# Fitting a helix and a strand to a MaoC family dehydratase

## The starting interface

Our starting design was an 86-residue minibinder that laid a helix and a strand against a MaoC family dehydratase from Planococcus. Every structure and binding outcome here was computed, and none was measured in an experiment.

The target, possibly one domain of the full protein: MNLNKSMIGIASPPYSVVIEREHVTRFAQAIGDNNLLYENEAYAKTTAYERMTVPPTFLVALGSHAEFPLKLDFKRMLHGEQEFIYHQPVRIGDKLDCIMTVTDVYDRVGKSGTMQFLVLDTNMTTEDDTLVAVSRNTIIYRPVPKEAK

The starting binder: MSVKDEAESSAKSGQKVGKARIDKNGDMTVDTGPGIDEKEFRNMAKAQIKLYKAFDKDFSDEFDTIDLIFVIDPKKGSYRFKFFYD

This is the structural model for those sequences.
């Protein structure tokens, strides 16, 4: 099954996440990030952020809450690019309403033939519909290696 | 576009750039440009590798190295990773 541009606009069901202090702390510890913005509320109050925030890559940990919007063979997937775009800081305690949408599908010719690319944007908004962040994931969709079948 | 070409283009545009290479043994070598804290970059690269392994742990055995470029664009509020497999 190949990707095609008619898939653009297909979206997950909406879902909500709350930025939980313990989850952020475990993520920061797992990646070795000891920034006080993720651990110390009194310290965070002294900064321009005024509240505790998240590591820039933390949004990747929220993707497991989404129903993937396409029926794809995960063995054909290779991670190509990940971008996190912050329009506002993400803070501990925030409730974000999320939708993952297919925003692009395209082909590229490479050394081993044509590779397909799937772009998924997860838009994260506050309860009043203000866009806080976008997590953009570009997946390389390629033939399954023969040994994996 | 190569890892080198993309890194040079980003640096000329005033973006902050870091590079990492992960070999078959899982060892990570990093090379950060001006304005990127090496510890912060290692942390972000680890998070992206965890995502990669969740999707492709068996596939990674087909490659000798994995390169990544990390680009911070402070004006956009953007943090971007791009992976290269060779």
């Amino acid at each position: 099954m190949n990707l095609n541009k008619s898939m653009i606009g297909i979206a997950s069901p909406p879902y909500s996440v709350v930025i939980e202090r313990e989850h952020v702390t475990r993520f920061a510890q797992a990646i070795g990030d000891n920034n006080l913005l993720y651990e110390n509320e009194a310290y965070a109050k002294t900064t321009a952020y005024e509240r505790m925030t998240v590591p820039p890559t933390f949004l990747v940990a929220l993707g497991s809450h989404a129903e993937f919007p396409l029926k794809l063979d995960f063995k054909r997937m290779l991670h190509g690019e990940q971008e996190f775009i912050y329009h506002q800081p993400v803070r501990i305690g925030d409730k974000l309403d999320c939708i993952m949408t297919v925003t692009d599908v395209y082909d590229r010719v490479g050394k081993s033939g044509t590779m397909q690319f799937l772009v998924l944007d997860t838009n994260m908004t506050t309860e009043d519909d203000t866009l806080v962040a976008v997590s953009r994931n570009t997946i390389i969709y390629r033939p399954v290696p023969k040994e994996a079948k | 576009m190569s890892v080198k070409d993309e890194a040079e283009s980003s640096a000329k545009s005033g973006q902050k750039v870091g590079k990492a290479r992960i070999d078959k043994n899982g060892d990570m070598t990093v090379d950060t440009g001006p304005g990127i804290d090496e510890k912060e970059f290692r942390n972000m690269a680890k998070a992206q590798i965890k995502l990669y392994k969740a999707f492709d742990k068996d596939f990674s055995d087909e490659f000798d190295t994995i390169d990544l470029i990390f680009v911070i664009d402070p004006k956009k509020g953007s943090y971007r990773f791009k992976f290269f497999y060779d």

The binder's strand 4 ran alongside a target strand, making backbone hydrogen bonds to the target's Gly80, Gln82, Phe84 and Tyr86. Beside it, the binder's helix 2 stretched from target Ile31, across Thr57 and Val60, to Met77. Each step made substitutions in the binder, always starting from the best design so far.

## Helix 2 and the paired strands

We begin with p.Glu40Gln/p.Lys50Val, which was neither a gain nor a loss in predicted binding. Neither position was much engaged: Gln40 only grazed target Ile31, Gly32 and Asp33, and Val50 gave up the lysine's faint contact with target Ala30. The starting design stayed.

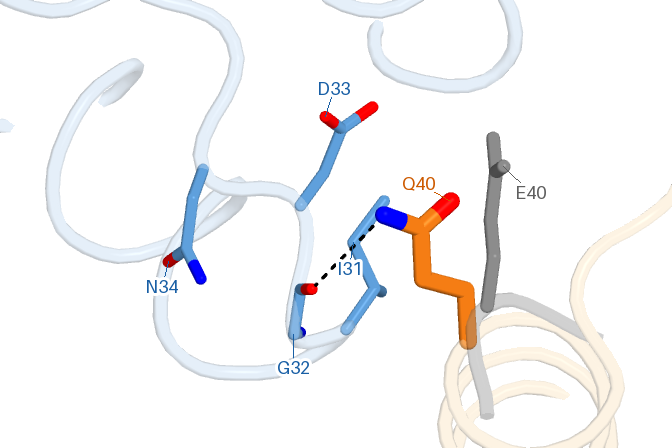
Here p.Glu40Gln is shown with the old binder laid onto the new pose, the old side chain gray, the new one orange, and target Ile31, Gly32, Asp33 and Asn34 blue. The close-ups each come from a single predicted structure, whose polar contacts are dashed; the text follows the consensus of the predictions, so the two can differ.

All told, the p.Tyr52Ser/p.Phe59Met/p.Tyr79Asn variant was predicted to bind more weakly. Asn79 kept the backbone pairing but lost the ring's contacts with target Pro56, Phe84 and Tyr86. Ser52 let go of target Leu78, which Met59 picked up. The loss of aromatic surface probably outweighed that compensation.

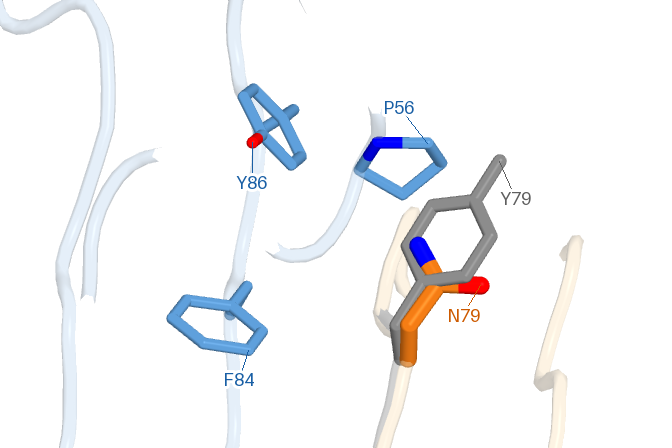
Substitution p.Tyr79Asn is shown beside target Pro56, Phe84 and Tyr86.

The next step tried p.Asn43Leu/p.Tyr79Phe/p.Phe81Tyr; modelled binding dropped. Leucine's side chain could not make asparagine's hydrogen bond to the backbone of target Gly32. On the strand, Phe79 lost side-chain contact with target Phe84, while Tyr81 traded target Thr57 for Gln82 and Phe84. Any of these could have contributed.

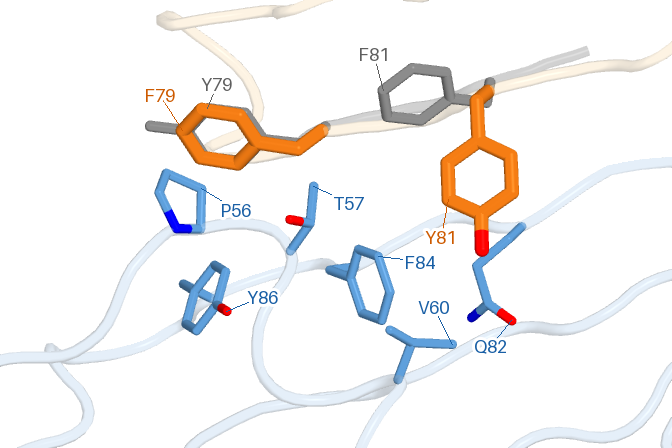
Substitutions p.Tyr79Phe/p.Phe81Tyr appear among target Pro56, Thr57, Gln82, Phe84 and Tyr86.

In terms of predicted binding, p.Tyr52His/p.Tyr79Arg/p.Arg80Val was a large setback. The Arg79 side chain still met target Pro56, but no longer Phe84 or Tyr86. Val80 forfeited the salt bridge to target Glu81, and His52 lost target Leu78, so both helix and strand gave something up.

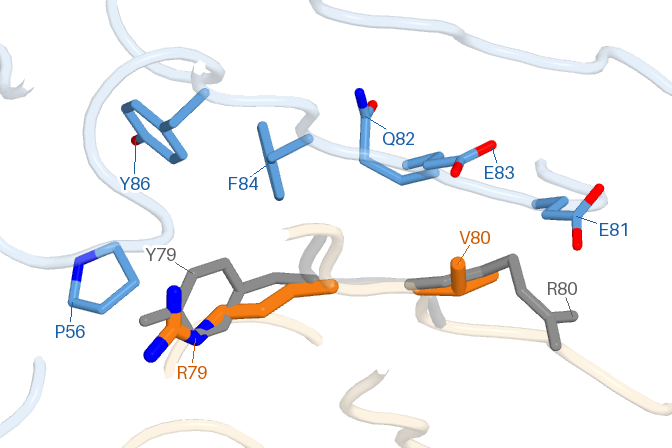
Substitutions p.Tyr79Arg/p.Arg80Val appear with target Pro56, Glu81, Glu83, Phe84 and Tyr86.

## The flanking contacts and loops

Overall, the p.Ala47Met/p.Tyr85Phe variant was expected to bind about as well as the start. Met47 reached beyond target Phe27 to Ala30 and Ile31, but the binder's Asn43 lost its hydrogen bond to target Gly32. Phe85 gained target Ile140 while losing tyrosine's hydrogen bond to the backbone of target His79. Added nonpolar contact may have offset the lost bonds.

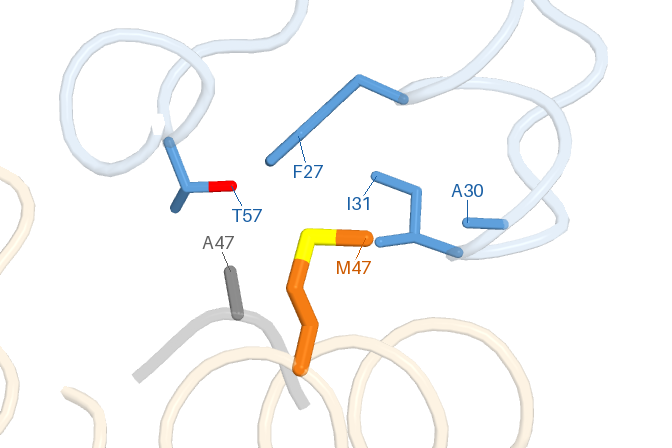
Substitution p.Ala47Met is drawn with target Phe27, Ala30, Ile31 and Thr57.

Then came p.Glu62Arg/p.Lys76Asn; computed binding fell sharply. Both loop residues had formed salt bridges, Glu62 with target Arg142 and Lys76 with target Glu83. Reversing one charge and removing the other left only glancing contacts, which suggested that at least one pairing mattered.

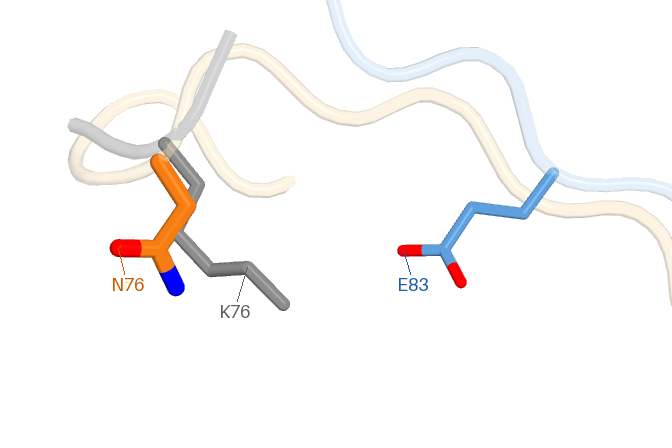
Substitution p.Lys76Asn is shown near target Glu83.

## The middle of helix 2

For predicted binding, p.Asn43Tyr/p.Gln48Leu was neither an advance nor a retreat. Tyr43 reproduced the asparagine's contacts, including its hydrogen bond. Leu48 stayed against target Gln82 and exchanged a hydrogen bond to target His79 for contact with Thr57, apparently an even trade. The start remained the best design so far.

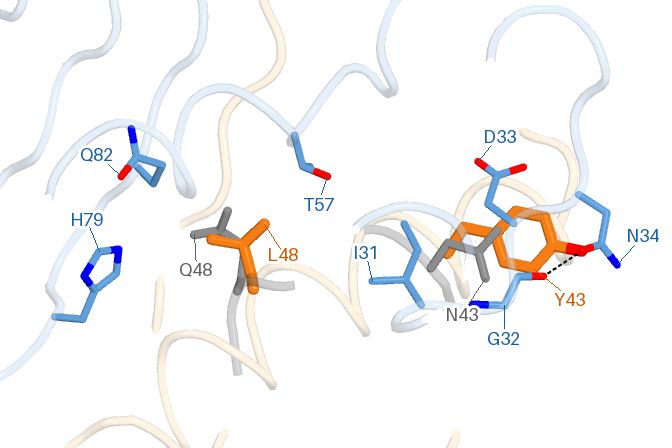
Substitutions p.Asn43Tyr/p.Gln48Leu appear with target Ile31, Gly32, Asp33, Thr57, His79 and Gln82.

Taken together, p.Lys4Arg/p.Gln48Met/p.Phe83Tyr gave a variant predicted to bind more strongly. Like leucine, Met48 surrendered the hydrogen bond and met target Thr57 and Gln82, but its longer, flexible chain also reached Val60 and Phe84. Tyr83 kept its backbone bond to target Gly80 and now rested against that residue too, while Arg4, on helix 1, made no lasting contact.

Better filling of a largely nonpolar patch was a plausible explanation, although Met48 was never tested alone. All three substitutions were carried forward.

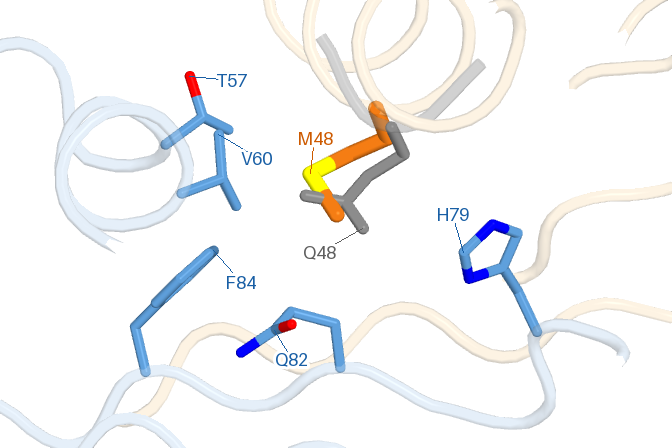
Substitution p.Gln48Met is shown among target Thr57, Val60, His79, Gln82 and Phe84.

## The middle of strand 4

On that background came p.Lys39Leu/p.Gly77Val/p.Phe81Lys; predicted binding dropped steeply. The variant could not be placed reliably on the target, so we have only the old contacts to reason from. Lys39 had been peripheral, but Gly77 had paired with target Tyr86, and Phe81 had lain against target Thr57 and Phe84. Crowding at 77 or a charge at 81 might have disrupted the strand pairing.

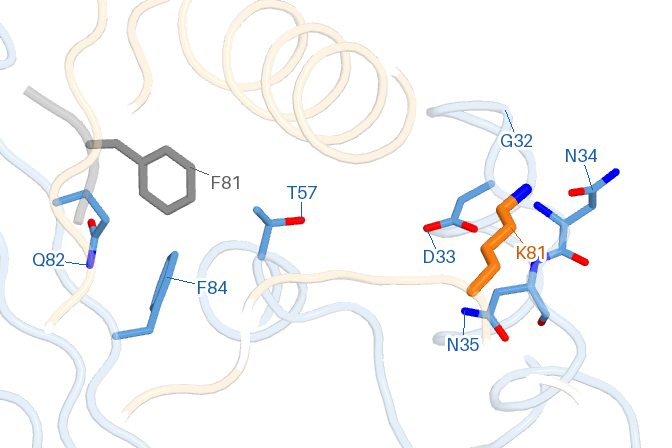
Substitution p.Phe81Lys is shown with the variant laid onto the earlier design's pose, near target Thr57, Gln82 and Phe84.

In modelled binding, p.Lys46Gln/p.Leu51Ile/p.Phe81Gln was a long way behind the best design so far. Gln81 held the backbone bond to target Gln82 but lost the ring's contacts with Thr57 and Phe84. The helix loosened too: Gln46 left target Ile31, and Ile51 only brushed target Phe27 and Val60.

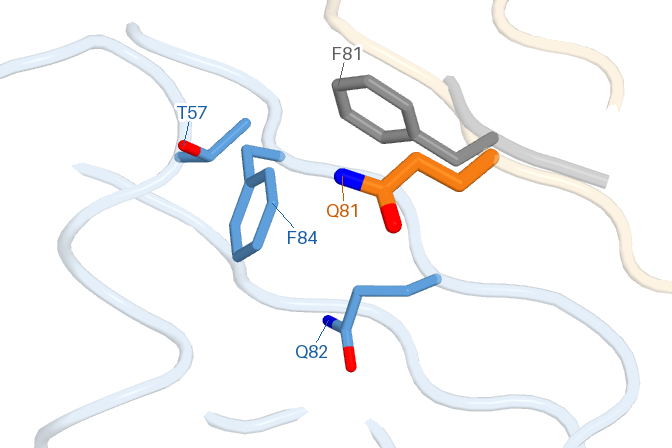
Substitution p.Phe81Gln is drawn with target Thr57, Gln82 and Phe84.

All told, the p.Phe81Thr/p.Tyr85Leu variant was predicted to bind far more weakly. Thr81 kept its backbone bond but touched target Gln82 in place of Thr57 and Phe84. Leu85 lost the tyrosine's hold on target Leu78 and His79. Backbone pairing, it seemed, needed support from large side chains.

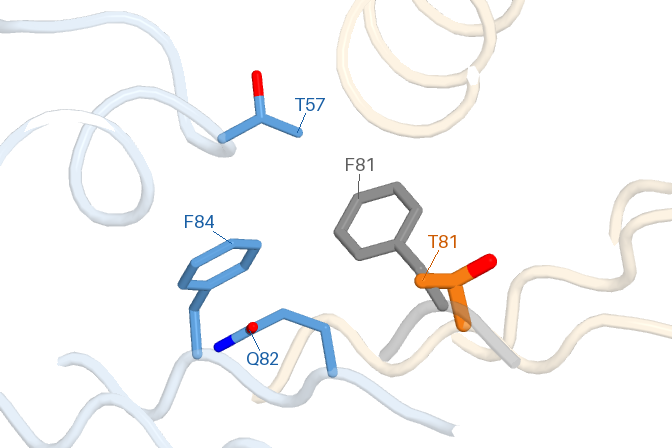
Substitution p.Phe81Thr appears beside target Thr57, Gln82 and Phe84.

Another step tried p.Lys50Ser/p.Arg80Glu; computed binding held roughly steady. Ser50 lost only a faint contact with target Ala30. Glu80 gave up the salt bridge to target Glu81 and brought a like charge near Glu83, while the binder's Lys82 came against target Glu81. That may have compensated, or the bridge may have contributed little. Neither substitution was kept.

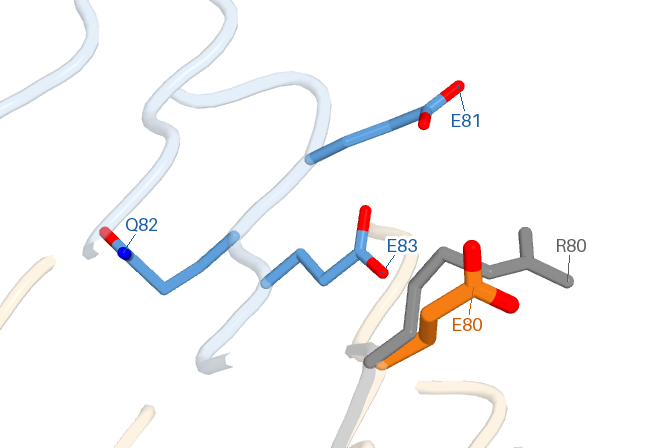
Substitution p.Arg80Glu is shown with target Glu81, Gln82 and Glu83.

## Along the helix and the start of strand 4

In terms of predicted binding, p.Leu51Tyr/p.Ser78Thr was an improvement over the best design so far. Leu51 had touched target Val60, whereas the larger tyrosine spanned Phe27, Val60 and Ala61. Thr78 exchanged serine's hydrogen bond to target Glu83 for contact with Ile85, a suitable neighbour for its extra methyl group. Both added nonpolar contact, so either could have helped, and both were carried forward.

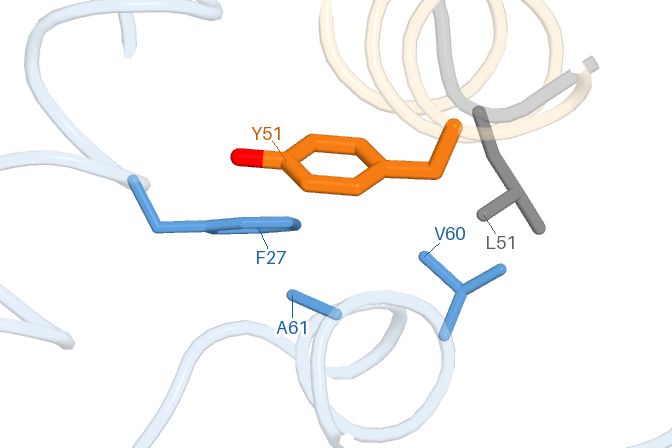
Substitution p.Leu51Tyr is drawn with target Phe27, Val60 and Ala61.

On balance, the p.Asp56Tyr/p.Tyr79Leu variant was expected to bind more weakly. Tyr56 gave an unengaged loop position contacts with target Met77, Leu78 and His79. Leu79 retained target Pro56 and Phe84 but lost Tyr86, hinting that hydrophobicity alone could not replace tyrosine's shape and reach.

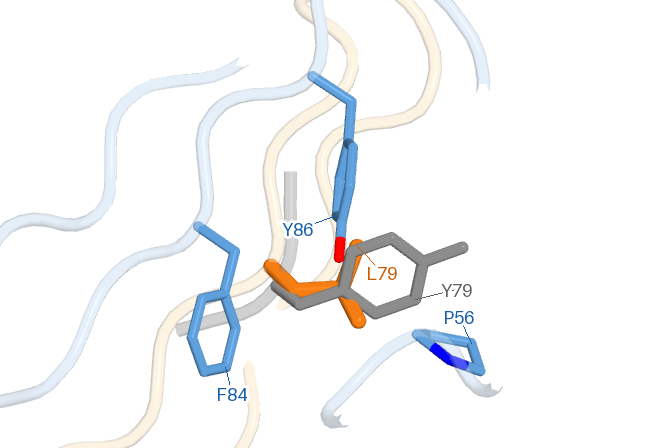
Substitution p.Tyr79Leu appears beside target Pro56, Phe84 and Tyr86.

Next came p.Met44Tyr/p.Lys46Arg; modelled binding fell sharply. Met44 had rested on target Thr57, but tyrosine merely skimmed Ile31. Arg46 lost the lysine's contact with target Ile31. Here bigger side chains made less contact, perhaps because they did not fit.

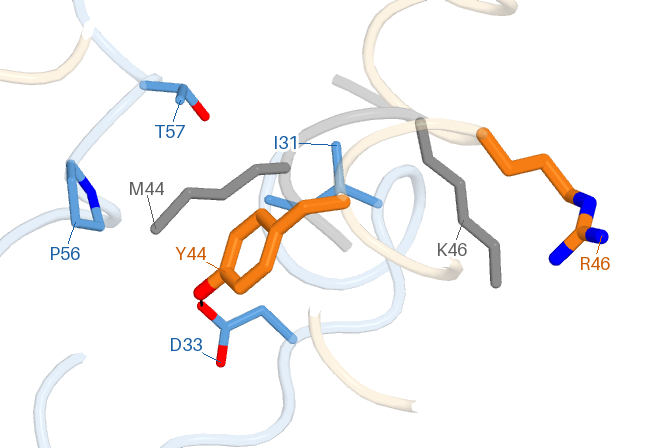
Substitutions p.Met44Tyr/p.Lys46Arg are shown with target Ile31, Asp33, Pro56 and Thr57.

For predicted binding, p.Phe55Leu/p.Tyr79Ile/p.Tyr83Leu was a major loss. Each aromatic ring became a smaller aliphatic side chain, and each shed contact: Leu55 with target Met77, Ile79 with target Phe84 and Tyr86, and Leu83 with target Gly80. The backbone bonds survived, again pointing to side-chain coverage as the likely cause.

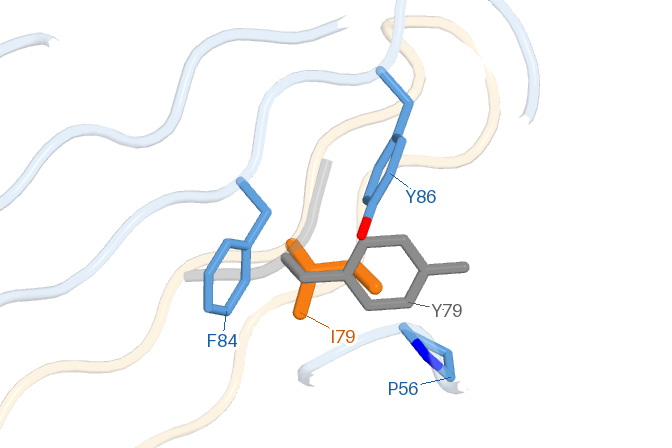
Substitution p.Tyr79Ile is drawn with target Pro56, Phe84 and Tyr86.

Overall, the p.Phe63Leu/p.Gly77Ile variant was predicted to bind far more weakly. No trustworthy arrangement of the complex emerged, so new contacts could not explain the result. Phe63 had leaned on target Leu78, and Gly77 had paired with target Tyr86. As with valine earlier, a branched side chain at 77 may have obstructed that pairing, though neither step isolated it.

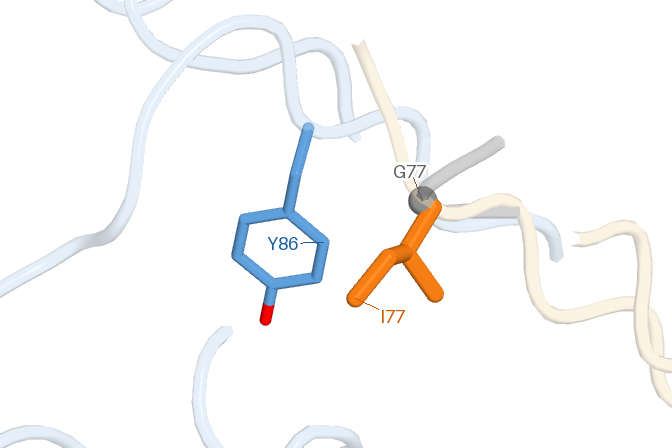
Substitution p.Gly77Ile is shown beside target Tyr86.

## The whole interface

The best design overall carried p.Lys4Arg/p.Gln48Met/p.Leu51Tyr/p.Ser78Thr/p.Phe83Tyr. It was predicted to bind better than the start, and its interface was modelled with confidence.

Its sequence: MSVRDEAESSAKSGQKVGKARIDKNGDMTVDTGPGIDEKEFRNMAKAMIKYYKAFDKDFSDEFDTIDLIFVIDPKKGTYRFKYFYD

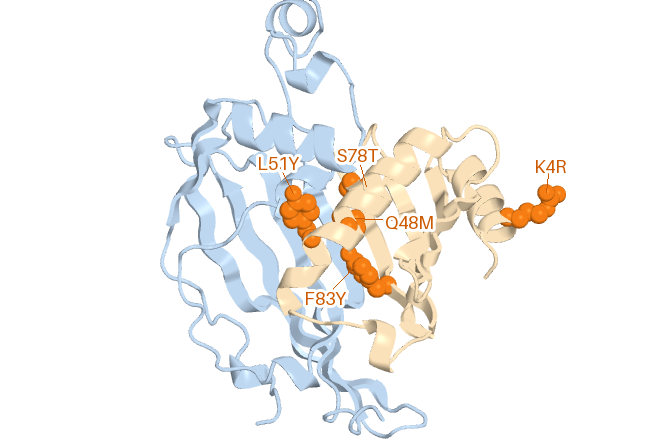
The whole final complex is shown with the target pale blue, the binder pale orange, and side chains that differ from the start as orange spheres.

So what did this target want? Because substitutions always came in groups, the preferences at single positions remain inferences. The predictions favored a binder strand paired along target Gly80 to Tyr86, with glycine at 77 and aromatic rings at alternating positions after it. The binder's Tyr79 covered target Pro56, Phe84 and Tyr86, its Phe81 met target Thr57 and Phe84, and its Tyr83 and Tyr85 lay along target Leu78 to Gly80. Threonine suited binder position 78, while position 80 tolerated a charge reversal.

On the binder's helix, they favored a long, flexible, nonpolar residue at 48 and tyrosine at 51, both reaching the patch around target Val60, with the binder's Met44 and Lys46 left in place. In the loops, they favored retaining the binder's Lys76 and Glu62, the latter still paired with target Arg142.

The changes to avoid, according to the predictions, were branched side chains at binder position 77, small or polar replacements at 81, extra bulk at 44 and 46 together, and giving up Tyr79. Above all, they favored keeping the strand's aromatic rings while extending the helix's reach across the target's nonpolar surface.